Side-chain swaps in a minibinder against a DUF1697 protein

The target is a DUF1697 domain-containing protein from Burkholderiales.

Target sequence: MRYICLLRGINVSGHRKVTMKELLGMCTDLKFRNAVSYLQSGNLVLESTLKAAELESTMEREIADRFGYVDVSVMALTKAGLSAVIDGLPKQWREYDPSRLHFSFLKTAGAQAASTASKDYLPDEYAVGERVVYVHCPNGYGRTKLNNTFVERLTGTQATTRNWNTTHHLLELVAT

Starting binder sequence: GLNLSYDELENMFLVVLDFVEDKYKVKGEDKILENPEIKRKAVNDPELLDLLKEKFGLEGKTKEIKKSIKEYFESQ

Co-folded model of the target and the binder:
């Protein structure tokens, strides 16, 4: 099975340093195949026979054992899973400027959003999907309150956020 | 350093990426990283530095902000 793995909490301004060589070496030792990394924020594409949940826990344990980072989270999606996230974008948002769209990927599938009046954040909007929260920021991400911390509070699970361009590049990588 | 939590630093780099893609009309972090001129302009962009100072409470930390952005761009 070919996966995208999104790491949360590595290589942050000189903290929790892991080189891409070290990550790829870890993947080799775990018997993952054809591993490639994309960006220091921790995006991997790899092949494994493990189911997604076991892949996540295996990587989280190995990161903790190898590097000492006990609070790094791994979110694994198949190619079909990432395609479904992209296809699940609200129909009305498909006309939006893609540069104003962000995808907050959730650790737990089917997470329930807290009851919150979304109109309190206009013109910014969010929409809750199966394993993602879609974020639309017409005035740019630097102005939004709908950041990763907001999404984690909203859904009660860990999240990691990528913009539209990164998300679509990861789809291209997993397709090859 | 910046005295930001890991969550705040990850948010800061999403803000940097969003700003750079918008201002320099570049689609994709990989396109930024392969372009030394865009990286140099971004690190020294006074509008970006002011945004980060305001958003994250980093007044007086210009040198530390620039170092952090450089490290982010170079760690790839």
């Amino acid at each position: 099975m070919r996966y995208i793995c999104l790491l949360r909490g590595i290589n942050v301004s000189g903290h929790r340093k892991v080189t891409m060589k070290e990550l790829l070496g870890m993947c080799t030792d775990l018997k993952f195949r054809n591993a490639v990394s994309y960006l220091q924020s921790g995006n991997l594409v790899l092949e494994s026979t493990l189911k997604a949940a076991e892949l996540e826990s295996t990587m989280e344990r190995e990161i903790a054992d190898r590097f000492g980072y006990v609070d790094v989270s791994v979110m694994a999606l198949t190619k079909a899973g990432l395609s479904a996230v992209i296809d699940g974008l609200p129909k009305q948002w498909r006309e939006y400027d893609p540069s104003r769209l962000h995808f907050s990927f959730l650790k737990t599938a089917g997470a329930q959003a807290a009851s919150t009046a979304s109109k309190d954040y206009l013109p910014d909007e969010y929409a809750v999907g199966e394993r993602v929260v879609y974020v639309h920021c017409p005035n740019g991400y630097g102005r939004t309150k709908l950041n990763n911390t907001f999404v984690e509070r909203l859904t009660g699970t860990q999240a990691t956020t990528r913009n539209w361009n990164t998300t679509h590049h990861l789809l291209e990588l997993v397709a090859t | 350093g910046l005295n930001l939590s890991y969550d705040e630093l990850e948010n800061m780099f999403l803000v940097v990426l969003d700003f750079v893609e918008d201002k320099y009309k570049v689609k994709g972090e990989d396109k930024i990283l392969e372009n030394p001129e865009i990286k140099r302009k971004a690190v020294n962009d006074p509008e970006l530095l002011d945004l980060l100072k305001e958003k994250f409470g980093l007044e007086g930390k210009t040198k530390e902000i620039k170092k952090s952005i450089k490290e982010y761009f170079e760690s790839q």

All structures and outcomes here are computed predictions; no binding has been measured.

Round 1 makes the swaps D7S and K55Q, which together are predicted to boost binding. In binder helix 1, D7 forms a salt bridge with target R8 but lies near the like charge of E152. The neutral serine instead hydrogen-bonds to target N148 and T149, plausibly easing repulsion. In helix 4, Q55 rests against target R143, where the lysine bonds to the backbone of G142 and T144. Neither swap can be credited alone, and both enter the baseline, the best design so far.

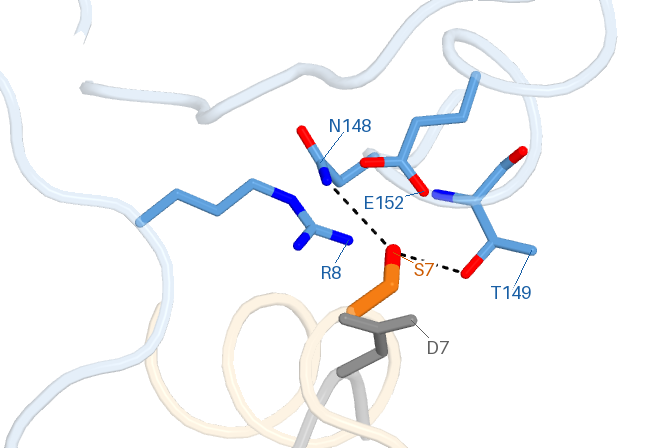
D7S, with the old side chain in gray, the new one in orange, and target R8, N148, T149 and E152 in blue. Each close-up shows one of several predicted models, with close polar atoms joined by dashes; some don't hold up in repeat predictions, and the text doesn't count them.

Round 2 puts E8K and E21L in the binder, likely making it a poorer binder than the baseline. Both helix 1 glutamates are peripheral, E8 grazing target T149 and E21 grazing N163 and N165. K8 finds no lasting partner, L21 only brushes target N163, and binder D18 slips off target G140. These small changes do not clearly explain the decline, and the pair is dropped.

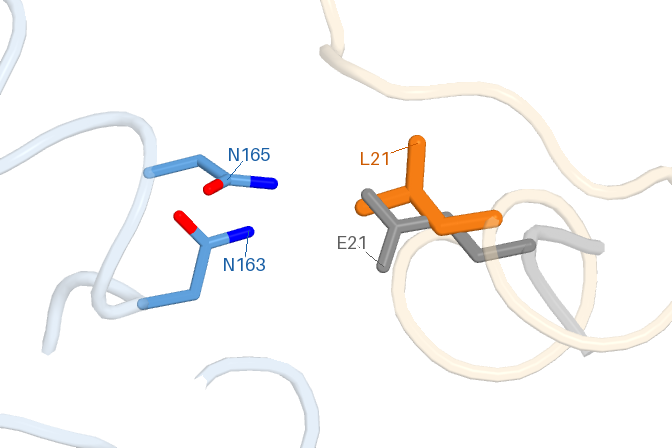
E21L beside target N163 and N165.

In round 3, the variant with V16P and Q55Y is predicted to bind far more weakly than the baseline. It cannot be placed on the target with confidence, so there are no new contacts to read. Binder V16 has no regular target partner, but proline lacks the amide hydrogen that a helix needs and may distort helix 1. A bulky tyrosine near target R143 could also contribute. Neither swap is kept.

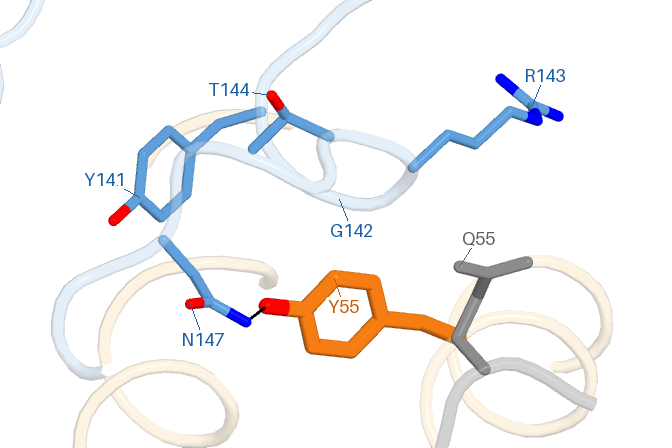
Q55Y with target Y141, G142, R143, T144 and N147.

Round 4 tries E10D and E29A, which appear in the model to compromise binding. Binder E10 hydrogen-bonds to target N148, T160 and the T161 backbone, and pairs with the charge of R162. Aspartate, a methylene shorter, merely skims target G9 and V12, and the neighboring binder N11 loses its bonds to target N148 and T149. In helix 2, alanine touches target L39 as the glutamate does. Lost reach at position 10 is thus the likelier cause, and the baseline stands.

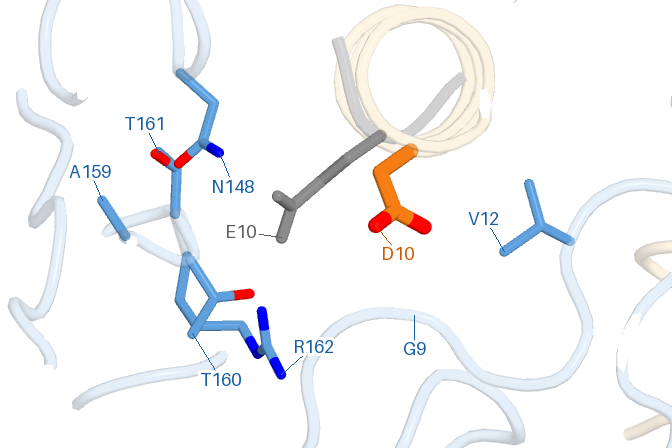
E10D among target G9, V12, N148, T160, T161 and R162.

Round 5 introduces Y6M and V15H, and the expected result is a far poorer binder. In the baseline, binder Y6 lies against target R8, G9 and V12 and bonds to the G9 backbone, while binder V15 sits on target G142. The variant has no reliable placement. Histidine may be too large for so close an approach to the target backbone, but either swap could be responsible, and both are discarded.

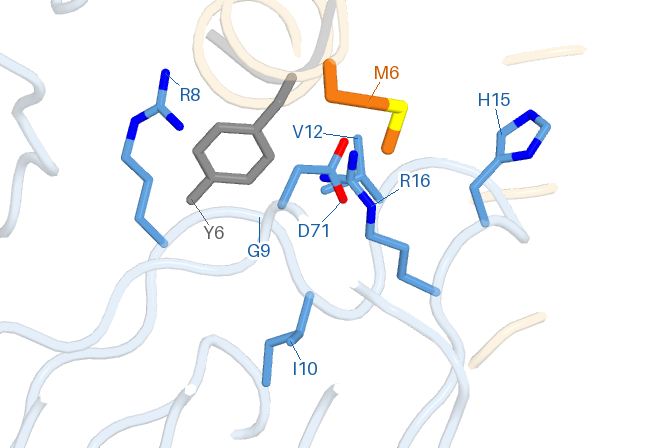
Y6M near target R8, G9, V12, H15 and R16.

In round 6, the P36E and Q55K variant is computed to bind more weakly than the baseline. Position 36, in binder helix 3, makes no lasting target contact with either side chain. The restored lysine exchanges packing against target R143 for a bond to the T144 backbone. This hints that glutamine contributes to the gain in round 1, although removing the proline could affect the binder's own fold. P36 and Q55 stay.

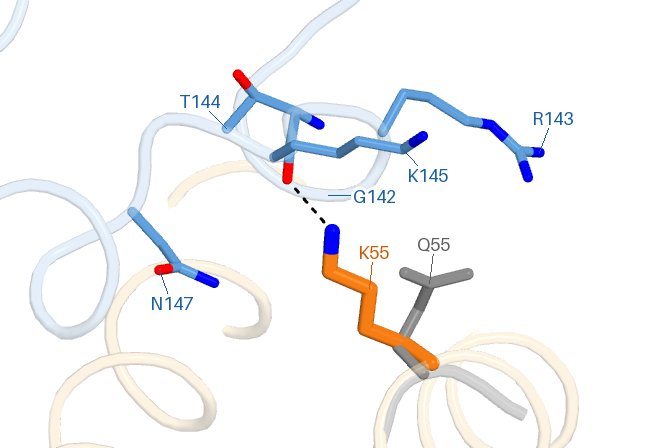
Q55K alongside target G142, R143, T144, K145 and N147.

Round 7 pairs Y6Q with V15S, and the prediction is that binding suffers. Binder Q6 hydrogen-bonds to target R8 and D71 but lacks the tyrosine's contact with V12. Binder S15 stays on target G142 and adds a bond to its backbone. New hydrogen bonds need not be a net gain, since polar groups must shed water to form them, and lost nonpolar contact may outweigh them here. The baseline is unchanged.

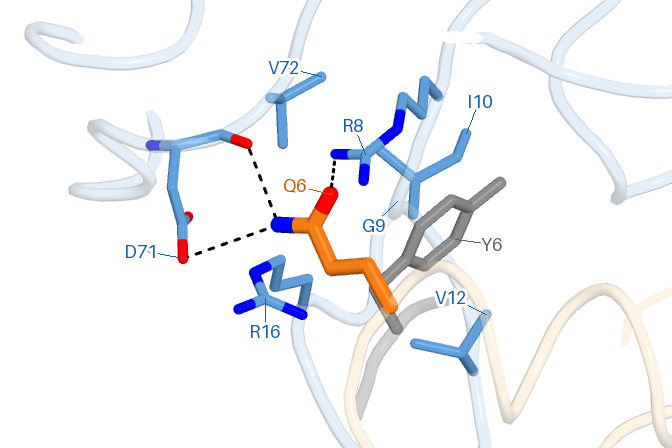
Y6Q with target R8, G9, V12, R16 and D71.

Round 8 places L9K and D30N in the binder: likely a far poorer binder than the baseline. No dependable arrangement of the complex emerges. In the baseline, binder L9 covers target V12 and S13, a patch that may suit leucine better than a charged lysine. Binder D30, in helix 2, only brushes target Y38 and L39, yet its replacement cannot be cleared of blame. Both swaps are set aside.

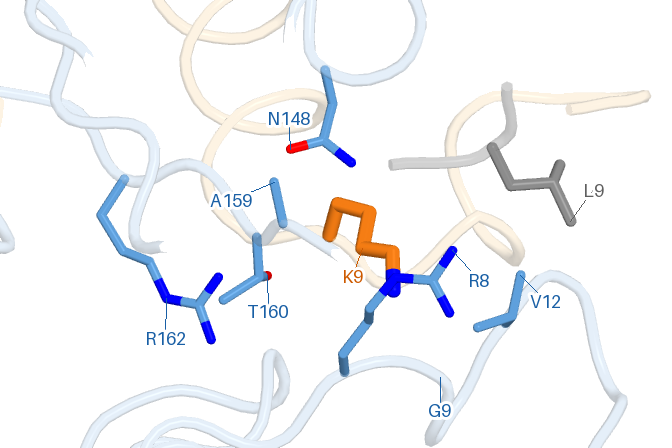
L9K, with the variant overlaid on the earlier design's pose, and target residues including R8, G9, V12 and N148.

In round 9, the variant carrying D30H and E54F is predicted to bind much more weakly. Histidine settles against target Y38, but phenylalanine gives up the salt bridge from binder E54 to target R143 and finds no steady replacement. Binder Q55 also leaves R143, and binder D18 loses its bond to the backbone of target Y141. A loosened hold on this target loop is a plausible cause, though the swaps are not separated. Neither is retained.

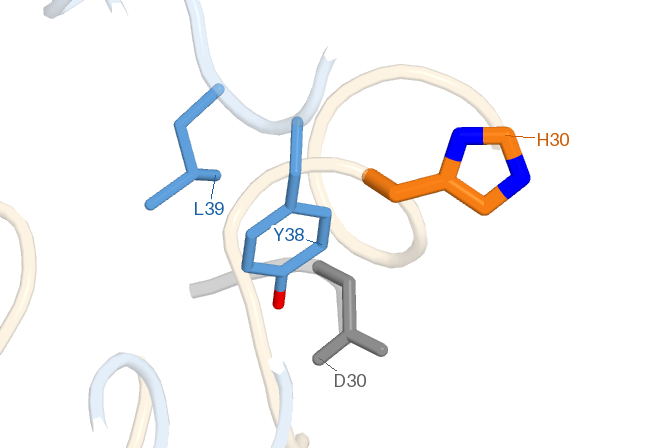
D30H next to target Y38 and L39.

Round 10 makes the single swap N11D, which appears in the model to boost binding greatly. The binder's asparagine, in helix 1, already touches target N147 and N148 and bonds to T149 and the N148 backbone. Aspartate keeps these contacts and adds hydrogen bonds to target N147 and the T149 backbone. It has nearly the same shape, but both of its side-chain oxygens are acceptors, which probably suits the donors gathered here. D11 joins the baseline.

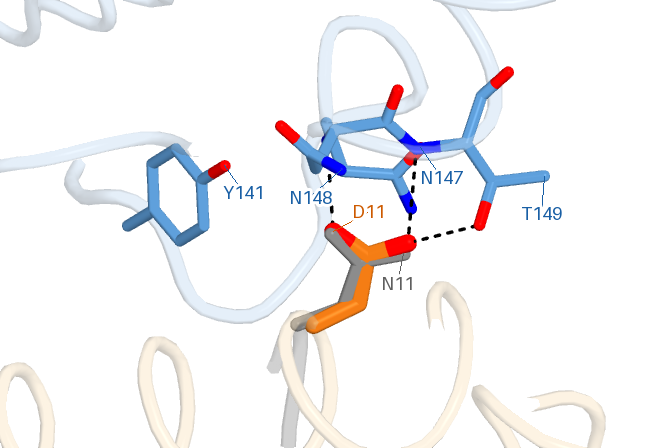
Binder swap N11D among target Y141, N147, N148 and T149.

Round 11 puts D11S in the binder, with predicted binding on par with the baseline. Serine retains only contact with target N147 and a bond to the N148 backbone, while binder Y6 and V15 gain contacts with target H15 and Y141, respectively. A negative charge therefore seems dispensable here. The gains elsewhere may compensate, but the local contacts do not explain why serine fares better than asparagine. D11 is kept.

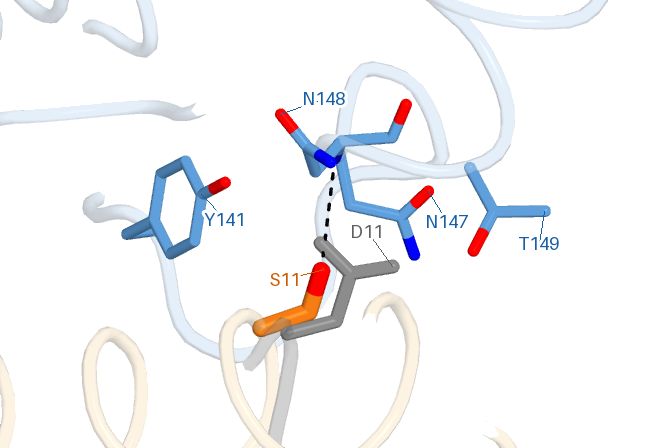
D11S facing target Y141, N147, N148 and T149.

In round 12, the D30L variant is computed to bind far more weakly than the baseline. Leucine, like aspartate, hardly reaches target Y38 and L39, so the local contacts offer no explanation. Farther away, binder E54 and Q55 both lose target R143. Every variant that replaces D30, whether with asparagine, histidine or leucine, fares badly, and this one isolates the position. The aspartate may support the binder's fold or orientation, and it stays.

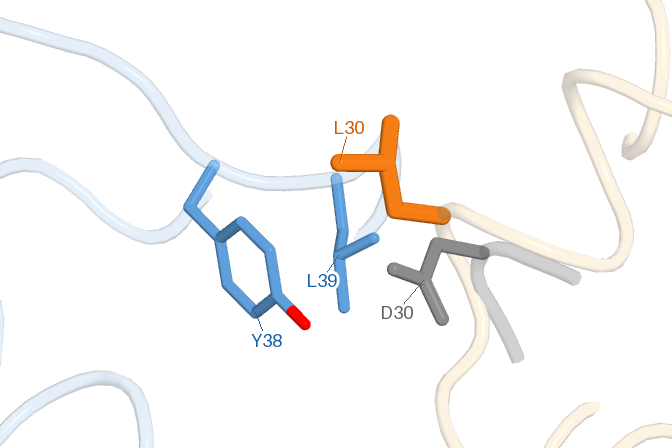
D30L beside target Y38 and L39.

Round 13 combines S7E and E10Y, which are predicted to compromise binding. Binder E7 abandons the serine's bonds to target N148 and T149 and recreates the starting arrangement, a salt bridge to target R8 with E152 close by. Binder Y10 exchanges a bond to target T160 for bonds to R162 and the T161 backbone, while binder D18 loses its salt bridge to target R100. Renewed repulsion at position 7 would fit round 1, though the tyrosine's bulk may also matter. The pair is dropped.

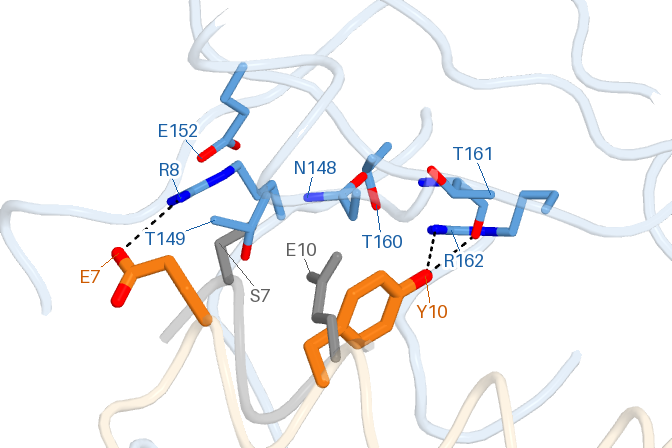
S7E and E10Y with target R8, N148, T149, E152, T160, T161 and R162.

Round 14 introduces D11L: likely a far poorer binder than the baseline. Leucine lies against target Y141 and N147, but its side chain cannot hydrogen-bond. The aspartate's bonds to target N147, N148 and T149 disappear, as do those from binder S7 to N148 and T149. Given that serine is tolerated, the site seems to need a compact polar group. D11 remains.

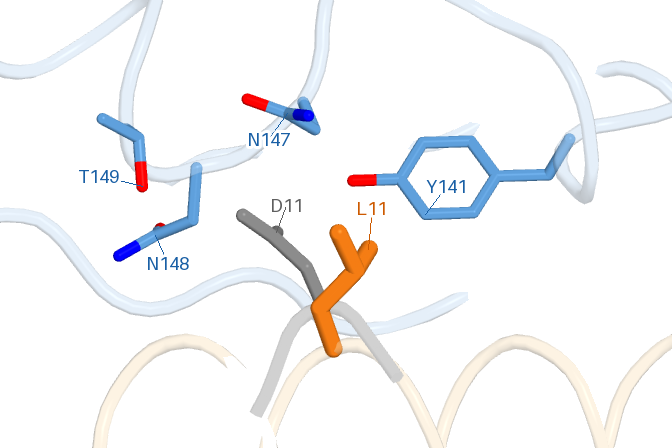
D11L among target Y141, N147, N148 and T149.

In round 15, the Y6D and F13Q variant is predicted to bind more tightly than the baseline. Binder D6 gives up the tyrosine's contacts with target G9 and V12 and forms a salt bridge with R16. Binder Q13 hydrogen-bonds to the backbone of target S13, a residue that phenylalanine only leans on, and binder E71 gains contact with target G14. Charge pairing may give aspartate an advantage that methionine and glutamine lack at position 6, but none of them is tested alone. Both swaps enter the baseline.

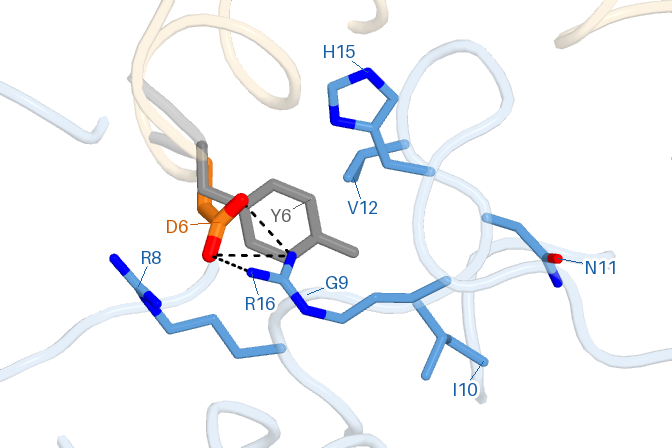
Y6D near target R8, G9, V12, H15 and R16.

Round 16 tries M12L, which appears neutral for predicted binding. The methionine, in binder helix 1, just grazes target S13, and leucine has no lasting target contact. Binder Q13 picks up a further bond to S13 without evident benefit. Position 12 seems to contribute little to the interface, and M12 is kept.

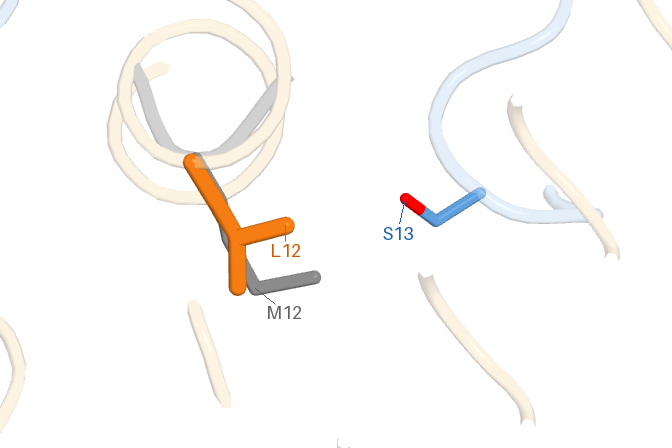
M12L beside target S13.

The best design overall is the baseline from round 15, carrying Y6D, D7S, N11D, F13Q and K55Q. It is predicted to bind far better than the starting design, and its interface is modelled with confidence.

Final binder sequence: GLNLSDSELEDMQLVVLDFVEDKYKVKGEDKILENPEIKRKAVNDPELLDLLKEQFGLEGKTKEIKKSIKEYFESQ

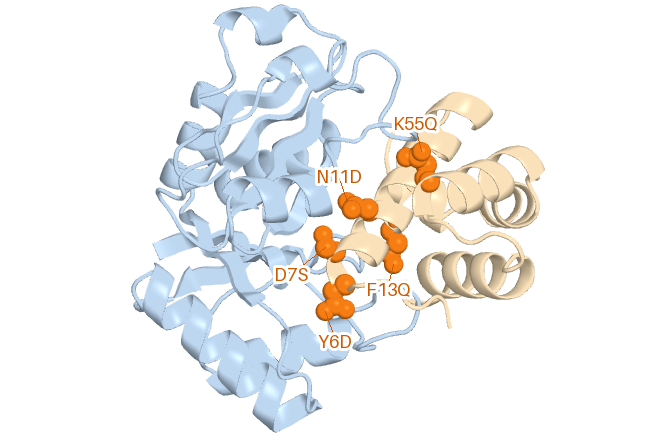
The whole final complex, with the target in pale blue, the binder in pale orange, and side chains that differ from the start as orange spheres.

The predictions favor a binder whose helix 1 brings compact polar side chains to target N147, N148 and T149. The clearest evidence is at binder position 11, where aspartate is preferred and serine does about as well. Paired swaps support a neutral serine at 7, glutamate's reach toward target T160 at 10, and aspartate at 6 with glutamine at 13, facing target R16 and S13. Nonpolar binder residues fill out the helix face: L9 on target V12, V15 on target G142, and the untested L14 on target Y141 and T161. Binder D18 and D22, also untested, pair with target R100.

Beyond that helix, the predictions favor keeping binder E54 and Q55 against target R143, and keeping binder D30 despite its slight contact. Leucine at binder position 11 or 30 is the clearest thing to avoid. With less certainty, since each comes with another swap, the predictions also disfavor proline within helix 1, an acid at 7, lysine at 9, a shorter acid at 10, polar residues at 15, and loss of the charge at 54.